An arginine juts from a helix of the target, a DUF3372 domain-containing protein from a Pseudomonadota bacterium, placing a positive charge beside a broad patch of leucine, isoleucine and phenylalanine side chains. A 67-residue helical minibinder is modelled against this surface. Nothing here is measured: every structure and every change in binding is a computer prediction.

Target sequence: MNQAFLDLIRIRKESPLFRLRTGDEINARVHFLETELGSAQPPGLLIMEVVDEAAGANLDPRFTRMLVALNVTNETMNFSHASFTGANLEKLYGKGAFAQEGGSGALNLPPRSITIWGQR

Starting binder: MLDFLVELIYALFGGSGSFDILASILYKRVKKAFEEAGNFEEAKQLEELMKKAEEEAEKREIKRKLN

This is the structural model for those sequences.
Amino acid sequence: MNQAFLDLIRIRKESPLFRLRTGDEINARVHFLETELGSAQPPGLLIMEVVDEAAGANLDPRFTRMLVALNVTNETMNFSHASFTGANLEKLYGKGAFAQEGGSGALNLPPRSITIWGQR
Amino acid sequence: MLDFLVELIYALFGGSGSFDILASILYKRVKKAFEEAGNFEEAKQLEELMKKAEEEAEKREIKRKLN
């Protein structure tokens, strides 16, 4: 039952994208996608991306970004973003799902859940 | 759930033995997400846990400087 903690430590150890060291690097790589919806922003969702390409540097050759989705509500939530179109997301942790619907991509996030994907 | 979130923030985004800038940013966003969902008790508990974590990180930085 401590497997979730071990999985998260392994994910951190395997990817420099989770070990950013400066505010400048964080500003260049980390974005919170739910904030782009403005007044349509769903309450209780956090959708964080950590992009691999910044300042000419490639930190993790496996993935172009990490995507971390948090749903703190008691309801199943969906989240879509333009960057999900045609995206190849590999789930690294959690119970969330990702599906393409007619060339559009959407996350399905169970209540009170954390899901991590690496995008290839 | 709440203790797991604190561990997640530190496991993924905290530095070894030190408080990380990204961990602080993420904590503030998670606290806001709880508040937006109406989970104010969870938001308060998260704030208290992170304040303790920040205090411990500050103590370690001061101790390193003295050594």
């Amino acid at each position: 039952m401590n497997q979730a903690f071990l999985d998260l430590i392994r994910i951190r150890k395997e990817s420099p994208l989770f070990r950013l060291r400066t505010g400048d690097e964080i500003n260049a790589r980390v974005h919170f996608l739910e904030t782009e919806l403005g007044s349509a922003q769903p309450p209780g969702l956090l959708i964080m991306e950590v992009v691999d390409e910044a300042a000419g540097a490639n930190l993790d050759p496996r993935f172009t970004r990490m995507l971390v989705a948090l749903n703190v509500t008691n309801e199943t939530m969906n989240f879509s973003h333009a960057s999900f179109t045609g995206a190849n997301l590999e789930k690294l942790y959690g119970k969330g799902a990702f599906a393409q619907e007619g060339g559009s991509g959407a996350l399905n996030l169970p209540p009170r859940s954390i899901t991590i994907w690496g995008q290839r | 759930m709440l203790d797991f979130l604190v561990e997640l923030i530190y496991a993924l985004f905290g530095g070894s033995g030190s408080f990380d800038i990204l961990a602080s940013i993420l904590y503030k966003r998670v606290k806001k997400a709880f508040e937006e969902a109406g989970n104010f008790e969870e938001a308060k508990q998260l704030e208290e846990l992170m304040k303790k974590a920040e205090e411990e990180a500050e103590k370690r930085e001061i101790k390193r400087k003295l050594n």

At the start, the binder's first helix lies across target L8, F18 and I114, and its backbone hydrogen-bonds to the arginine, target R12. The second helix runs from target I26 past F32 and L46 to V72. Each mutant is made from, and compared with, the current lead, the best design so far. Residues belong to the binder unless introduced as the target's.

What happens when L8D, F34L and E36G are made together? Binder L8 rests against target L8 and I114, while F34 meets target V72 and E36 meets target P43.

Prediction: Computed binding stays about level, and the starting design remains the current lead. D8 keeps the leucine's neighbours, but L34 and G36 have no lasting contact with the target. The contacts do not explain why these losses, and a charge beside nonpolar residues, cost so little.

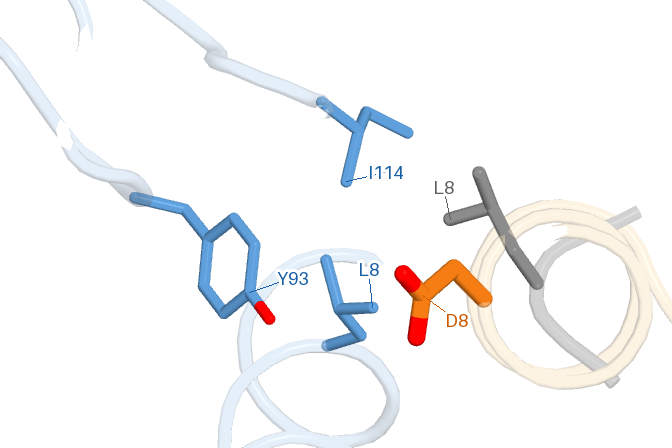
L8D beside target L8, Y93 and I114, with the old side chain in gray, the new one in orange and target residues in blue. Dashes in these pictures mark polar contacts in a single prediction; the text follows the consensus of the predictions, so the two can differ.

How does a mutant with L12Q, F13I and I21T fare? L12 touches target L8 and F18, and its backbone bonds to target R12. F13 lies against target F18 and M48, and I21 against target I26.

Prediction: Predicted affinity hardly moves, and the swaps are dropped. Q12 only grazes target F18, I13 only grazes target R12, and T21 has no steady partner. Here too, the thinner interface does not account for the outcome.

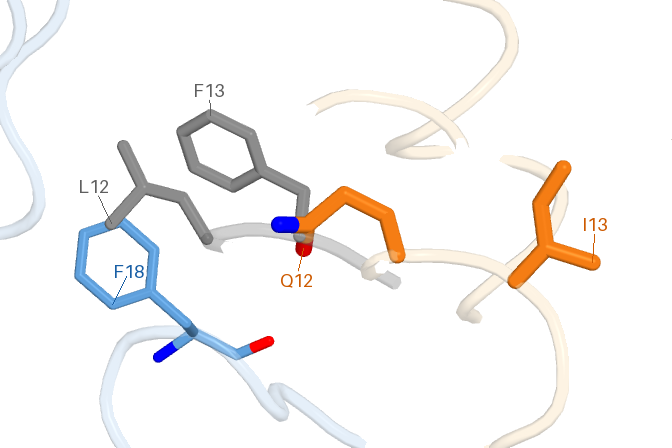
L12Q and F13I near target F18, with the old binder laid onto the new pose.

G15, in the loop after the first helix, just brushes target R12. What does G15Y do?

Prediction: This mutant is predicted to bind more tightly and becomes the current lead. Y15 lightly touches target I9, R12, K13 and R19. Elsewhere F4, A11 and A33 gain contacts, while M1 leaves target R112 and G14 loses its bond to target R12. The ring may cover surface that glycine cannot reach, or tyrosine may limit the loop's flexibility.

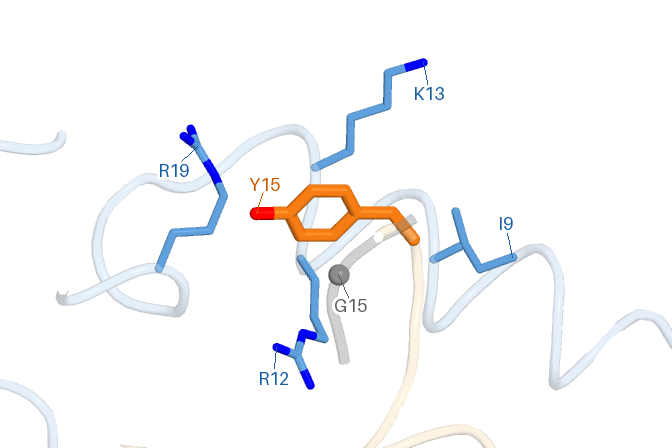
G15Y near target I9, R12, K13 and R19, with the old binder laid onto the new pose.

A23, in the second helix, makes no steady contact with the target. What follows from A23D?

Prediction: Predicted affinity rises, and the swap is kept. D23 forms a salt bridge with target R12. The binder also shifts, so that D3 pairs with target R112 and L5 takes over from F4 against target L70 and V72. Placing a carboxylate by the arginine is a likely source of the gain, though the rearrangement may contribute.

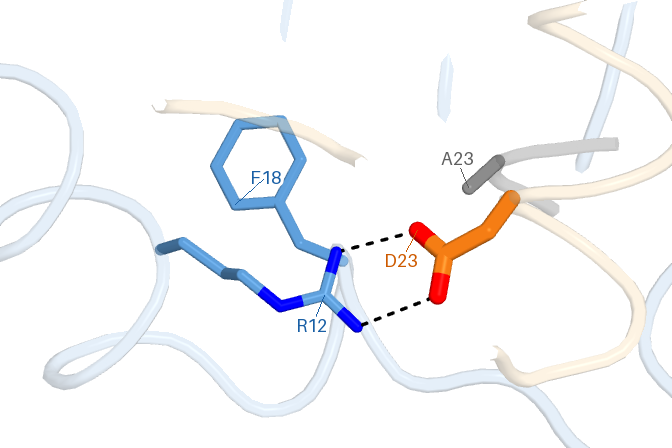
A23D with target R12 and F18.

In the loop, D20 forms salt bridges with target R12 and R21 and lies against target R19. What is the effect of D20T?

Prediction: Computed binding goes up, making this the current lead. T20 stays against target R19 and R21 and hydrogen-bonds to the backbone of target L20. With D23 already paired to target R12, a second acid may be worth less than a short side chain that bonds to the main chain.

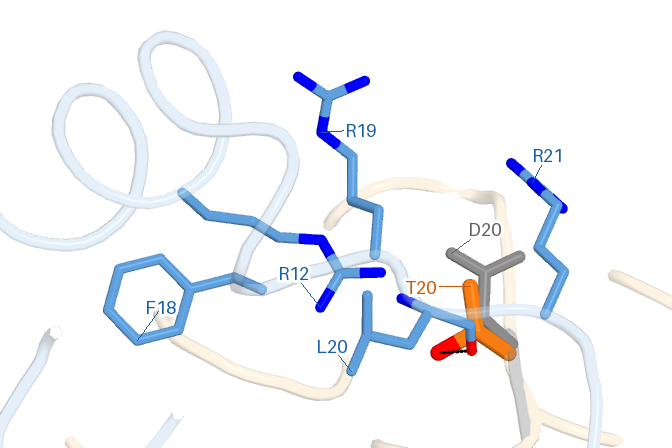
D20T among target R12, F18, R19, L20 and R21.

Binder L8 now sits against target A4, L8 and I114. What does shortening it with L8A do?

Prediction: Predicted binding is about the same, and leucine stays. A8 only skims target L8 and I114. Together with the earlier mutant containing L8D, this suggests that the position contributes little despite its hydrophobic surroundings.

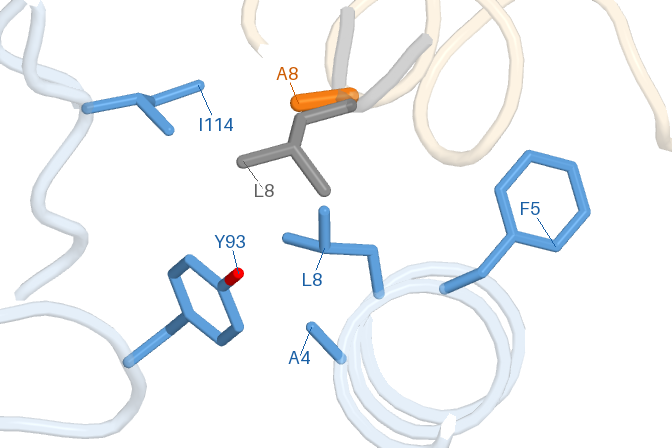
L8A with target A4, F5, L8, Y93 and I114.

E7, in the first helix, makes glancing contact with target F5. How does E7V compare?

Prediction: Predicted affinity falls sharply, and the swap is discarded. V7 settles against target A4, F5 and L8, but the binder moves: D3 loses its salt bridge to target R112, and L5 leaves target L70 and V72. The new hydrophobic patch may draw the helix away from a better arrangement.

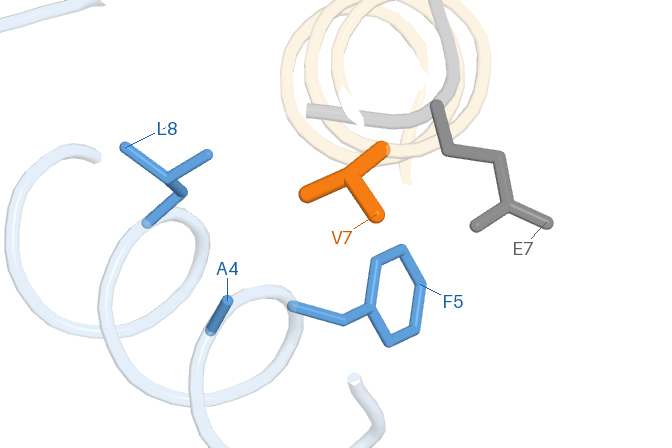
E7V with target A4, F5 and L8.

F13 ends the first helix, against target F18 and M48. What comes of the larger ring in F13W?

Prediction: The mutant is predicted to bind much more weakly, so phenylalanine stays. W13 loses the ring's contacts and instead bonds to target R12 through its backbone. The pose shifts, again breaking the D3 salt bridge and displacing L5. The indole probably does not fit where the phenyl ring sits.

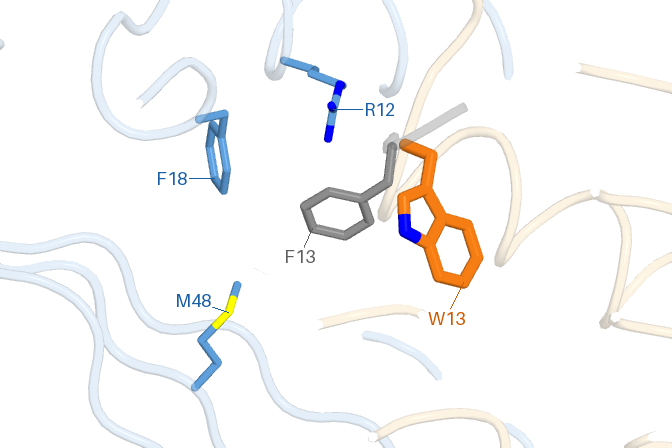
F13W with target R12, F18 and M48.

S16, in the loop, touches target R12 and hydrogen-bonds to it. What happens with S16Y?

Prediction: Computed binding goes down steeply, and serine is retained. Y16 finds no steady partner, and the binder shifts at the expense of the D3 and L5 contacts. Both side chains carry a hydroxyl, but tyrosine likely holds it too far from the backbone to meet the arginine.

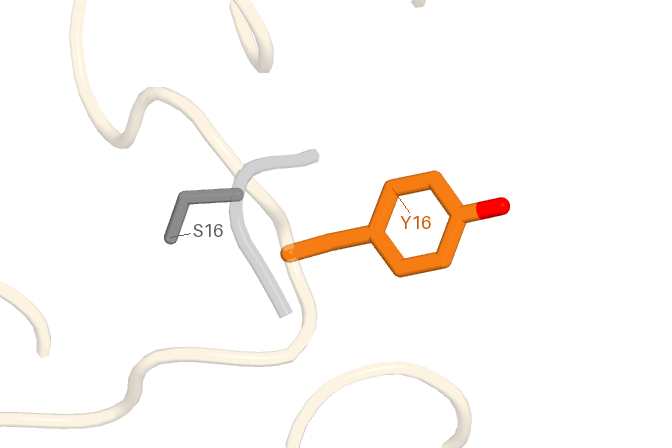
S16Y, with the old binder laid onto the new pose and no target residue close enough to draw.

What do E7R, I21L and A33V do together? E7 grazes target F5, and A33 touches target G44. I21 lies against target R21, T22 and I26 and shares a backbone hydrogen bond with target L20.

Prediction: There is little change in predicted affinity, and the current lead stands. R7 still grazes target F5, L21 keeps the side-chain contacts without the backbone bond, and V33 adds target L46 and V72. The swaps may each be mild, or their effects may cancel.

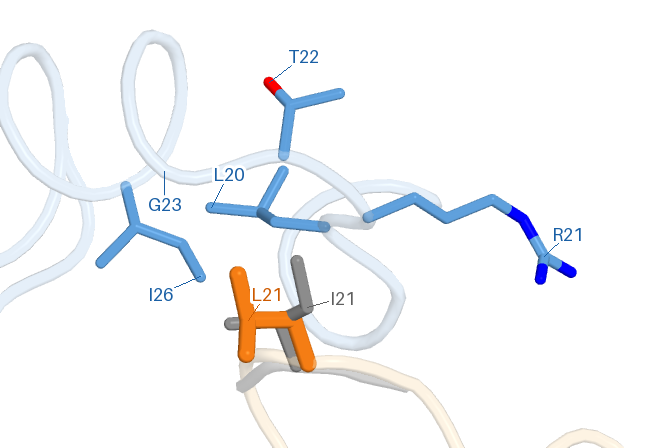
I21L with target L20, R21, T22, G23 and I26.

L12 now touches target R12, F18 and I116, with its backbone bonded to that arginine. How does L12E fare?

Prediction: Predicted binding is far weaker, and the swap is dropped. E12 forms a salt bridge with target R12 but gives up target F18 and I116, while D3 loses its own bridge. Since the earlier mutant containing neutral L12Q holds level, the likely problem is a charge in a nonpolar spot, although that mutant has a different background and other swaps.

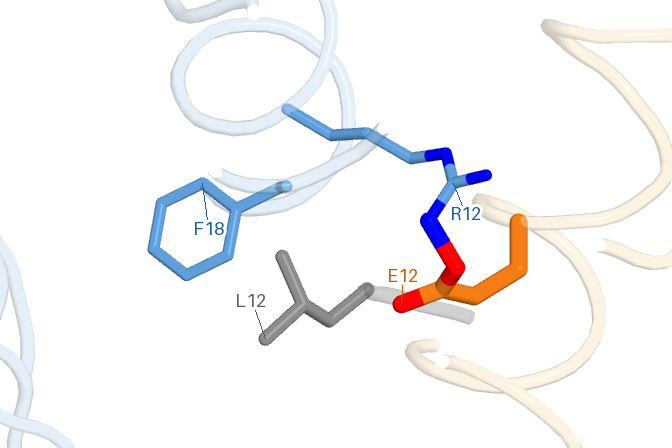
L12E near target R12 and F18, with the old binder laid onto the new pose.

In the current lead, F4 only brushes target N2 and A4. What does F4W bring?

Prediction: Predicted affinity falls a long way, so F4 stays. In a shifted pose, W4 covers target L70, V72, R112 and S113, while L5 loses target L70 and V72 and the D3 salt bridge breaks. Tryptophan appears to compete for the surface that L5 occupies, gaining contacts at its neighbours' expense.

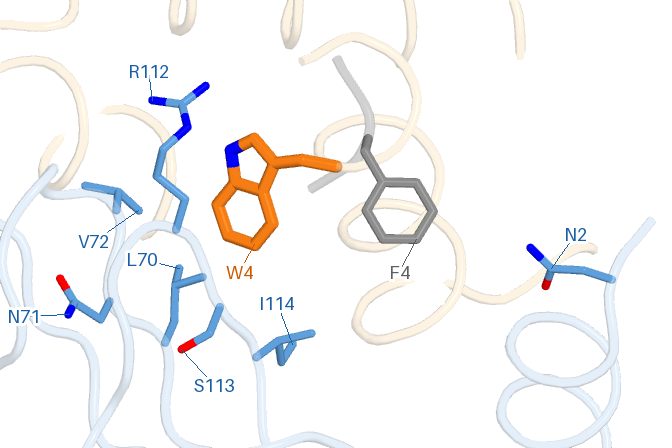
F4W with target N2, L70, V72, R112, S113 and I114.

What if I21, which lies across target R21, T22 and I26, is trimmed by I21A?

Prediction: Computed binding is essentially unchanged, and the swap is not kept. A21 holds on to target R21 alone and loses the backbone bond to target L20. The isoleucine's extra bulk seems to add little.

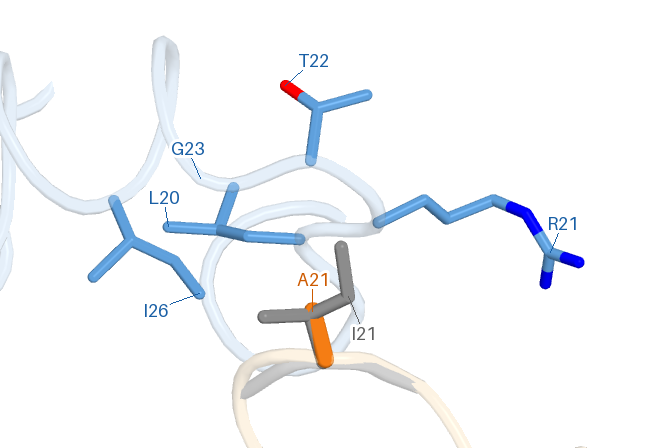
I21A with target L20, R21, T22, G23 and I26.

How do M1Q, E36S and A37N fare together? M1 has no steady contact. At the end of the second helix, E36 touches target P43, and A37 skims target G44, V72 and T73.

Prediction: Predicted binding is stronger, and all three swaps enter the current lead. S36 keeps target P43 and hydrogen-bonds to the backbone of target G44, N37 rests on target V72 and T73, and Q1 remains free. A closer fit to these target loops may outweigh losses elsewhere, including the salt bridge from E42 to target R112, but no single swap can take the credit.

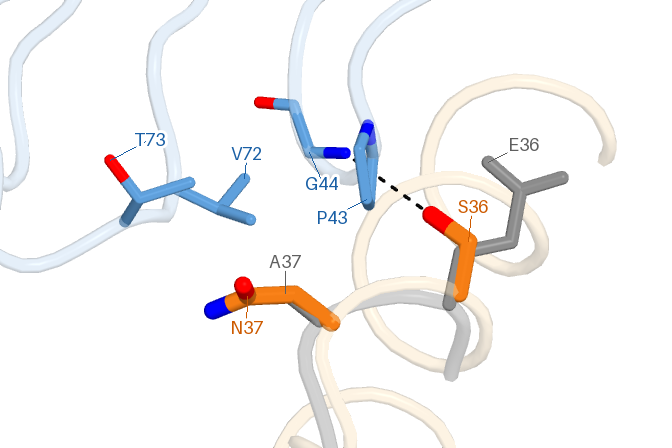
A37N and E36S with target P43, G44, V72 and T73.

I25, in the second helix, leans on target I26 and F32. What is the result of I25F?

Prediction: Computed binding goes down, and isoleucine stays. F25 touches the same residues, so the contacts do not explain the drop. A flat ring may simply fit this spot less well than a branched chain.

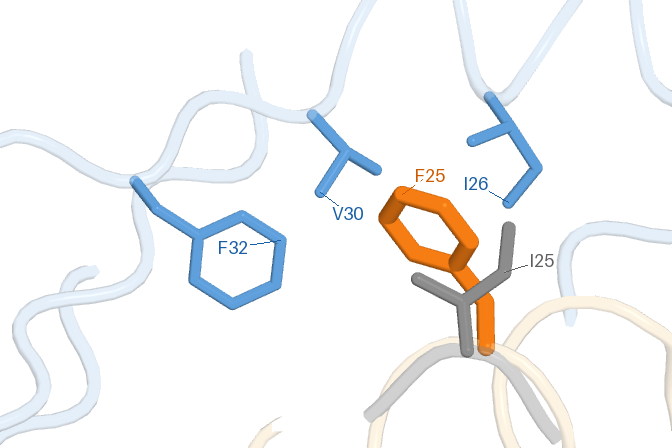
I25F with target I26, V30 and F32.

N39, in the loop after the second helix, lightly touches target V72 and R112. What does N39W do?

Prediction: This mutant is predicted to bind more weakly and is set aside. W39 reaches target N74 and R112 and bonds to the backbone of target V72. However, S36 loses its hold on target P43 and G44, and L22 loses its backbone bond to target L20. Making room for the ring plausibly costs more than it returns.

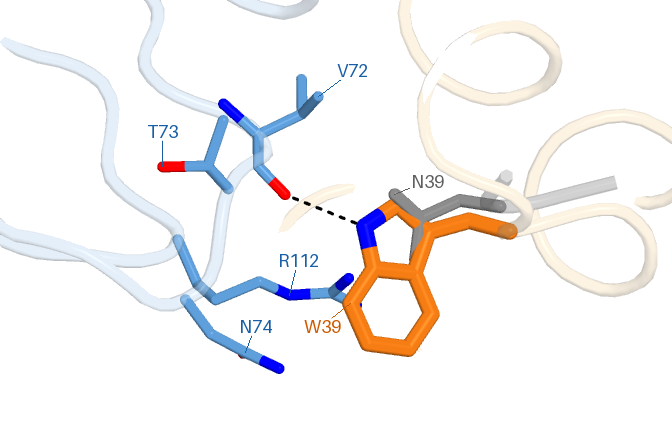
N39W with target V72, T73, N74 and R112.

I21 still touches target R21, T22 and I26. How does I21A fare in the current lead, with Q1, S36 and N37 present?

Prediction: Predicted affinity holds steady, and the current lead is unchanged. A21 keeps target R21 and T22 and makes a backbone bond with target L20, while both it and L22 lose target I26. A large side chain again looks dispensable here.

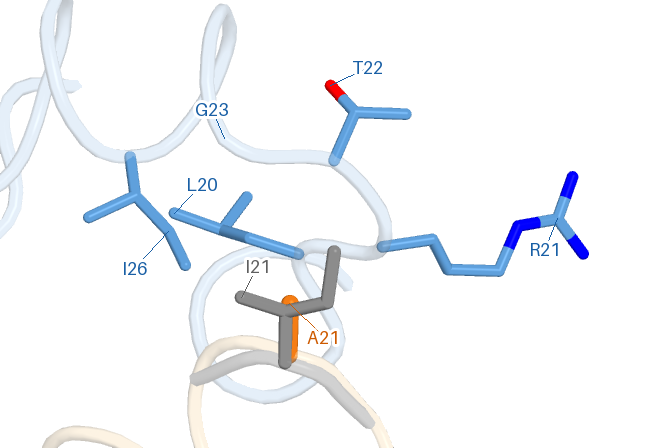
I21A beside target L20, R21, T22, G23 and I26.

L22 nestles among target F18, L20, I26 and V30, with a backbone bond to target L20. What follows from L22Y?

Prediction: Predicted binding is weaker, so leucine is retained. Y22 keeps those neighbours, adds target R19 and bonds to the backbone of target L17, but the bond to target L20 is gone. T20 also leaves target R19, and I25 leaves target F32. The longer side chain may pry the nearby binder residues out of place.

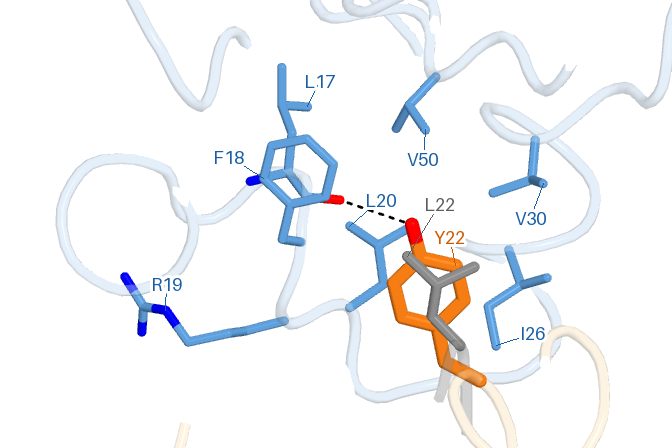
L22Y among target L17, F18, R19, L20, I26, V30 and V50.

What happens when I21A is combined with A33T and N37A? I21 meets target R21, T22 and I26, A33 meets target G44, and N37 meets target V72 and T73.

Prediction: Computed binding stays much the same, and none of the swaps is kept. A21 loses target I26 but bonds to the backbone of target L20, T33 adds target L45 and V72, and A37 makes only light contact. Either the asparagine matters little or the other changes make up for it.

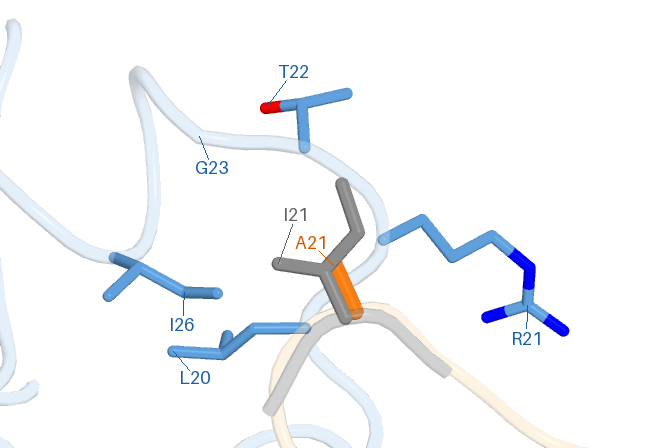
I21A near target L20, R21, T22, G23 and I26.

The best design overall carries M1Q, G15Y, D20T, A23D, E36S and A37N. It is predicted to bind far more tightly than the start, and its interface is modelled with confidence.

Final binder: QLDFLVELIYALFGYSGSFTILDSILYKRVKKAFESNGNFEEAKQLEELMKKAEEEAEKREIKRKLN

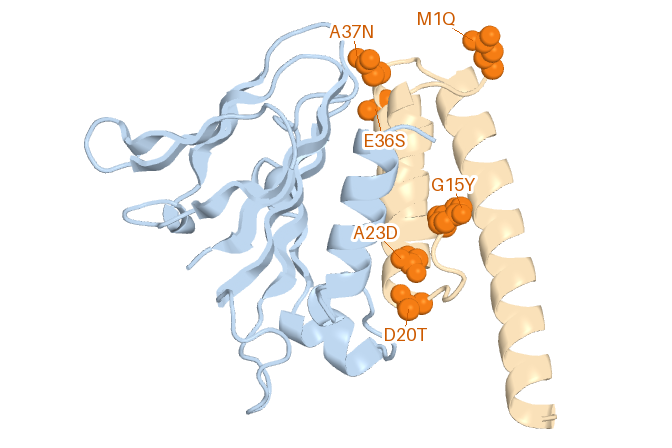
The whole final complex, with the target in pale blue, the binder in pale orange and side chains that differ from the start as orange spheres.

The predictions favor a binder that surrounds target R12 with polar partners: an aspartate at position 23, a small hydroxyl side chain at 16, and backbone hydrogen bonds from 12 and 18. In the loop, they prefer tyrosine to glycine at 15 and threonine to aspartate at 20. Beside this network, L12, F13, L22 and I25 cover the nonpolar surface around target F18, I26 and F32, and hydrophobic side chains of about these sizes appear to suit it.

At the other end of the site, the predictions favor D3 paired with target R112 and L5 against target L70 and V72. Neither position is swapped directly, but every steep fall in predicted affinity comes with lost contacts at both. Small polar residues at 36 and 37 are favored as part of a group with Q1, while positions 8 and 21 tolerate alanine.

The swaps to avoid are bulkier aromatics at 4, 13, 16, 22, 25 and 39, glutamate at 12, and valine at 7. Several of these make new contacts of their own yet lower predicted affinity, so an added contact seems worthwhile only when it is worth more than those it displaces.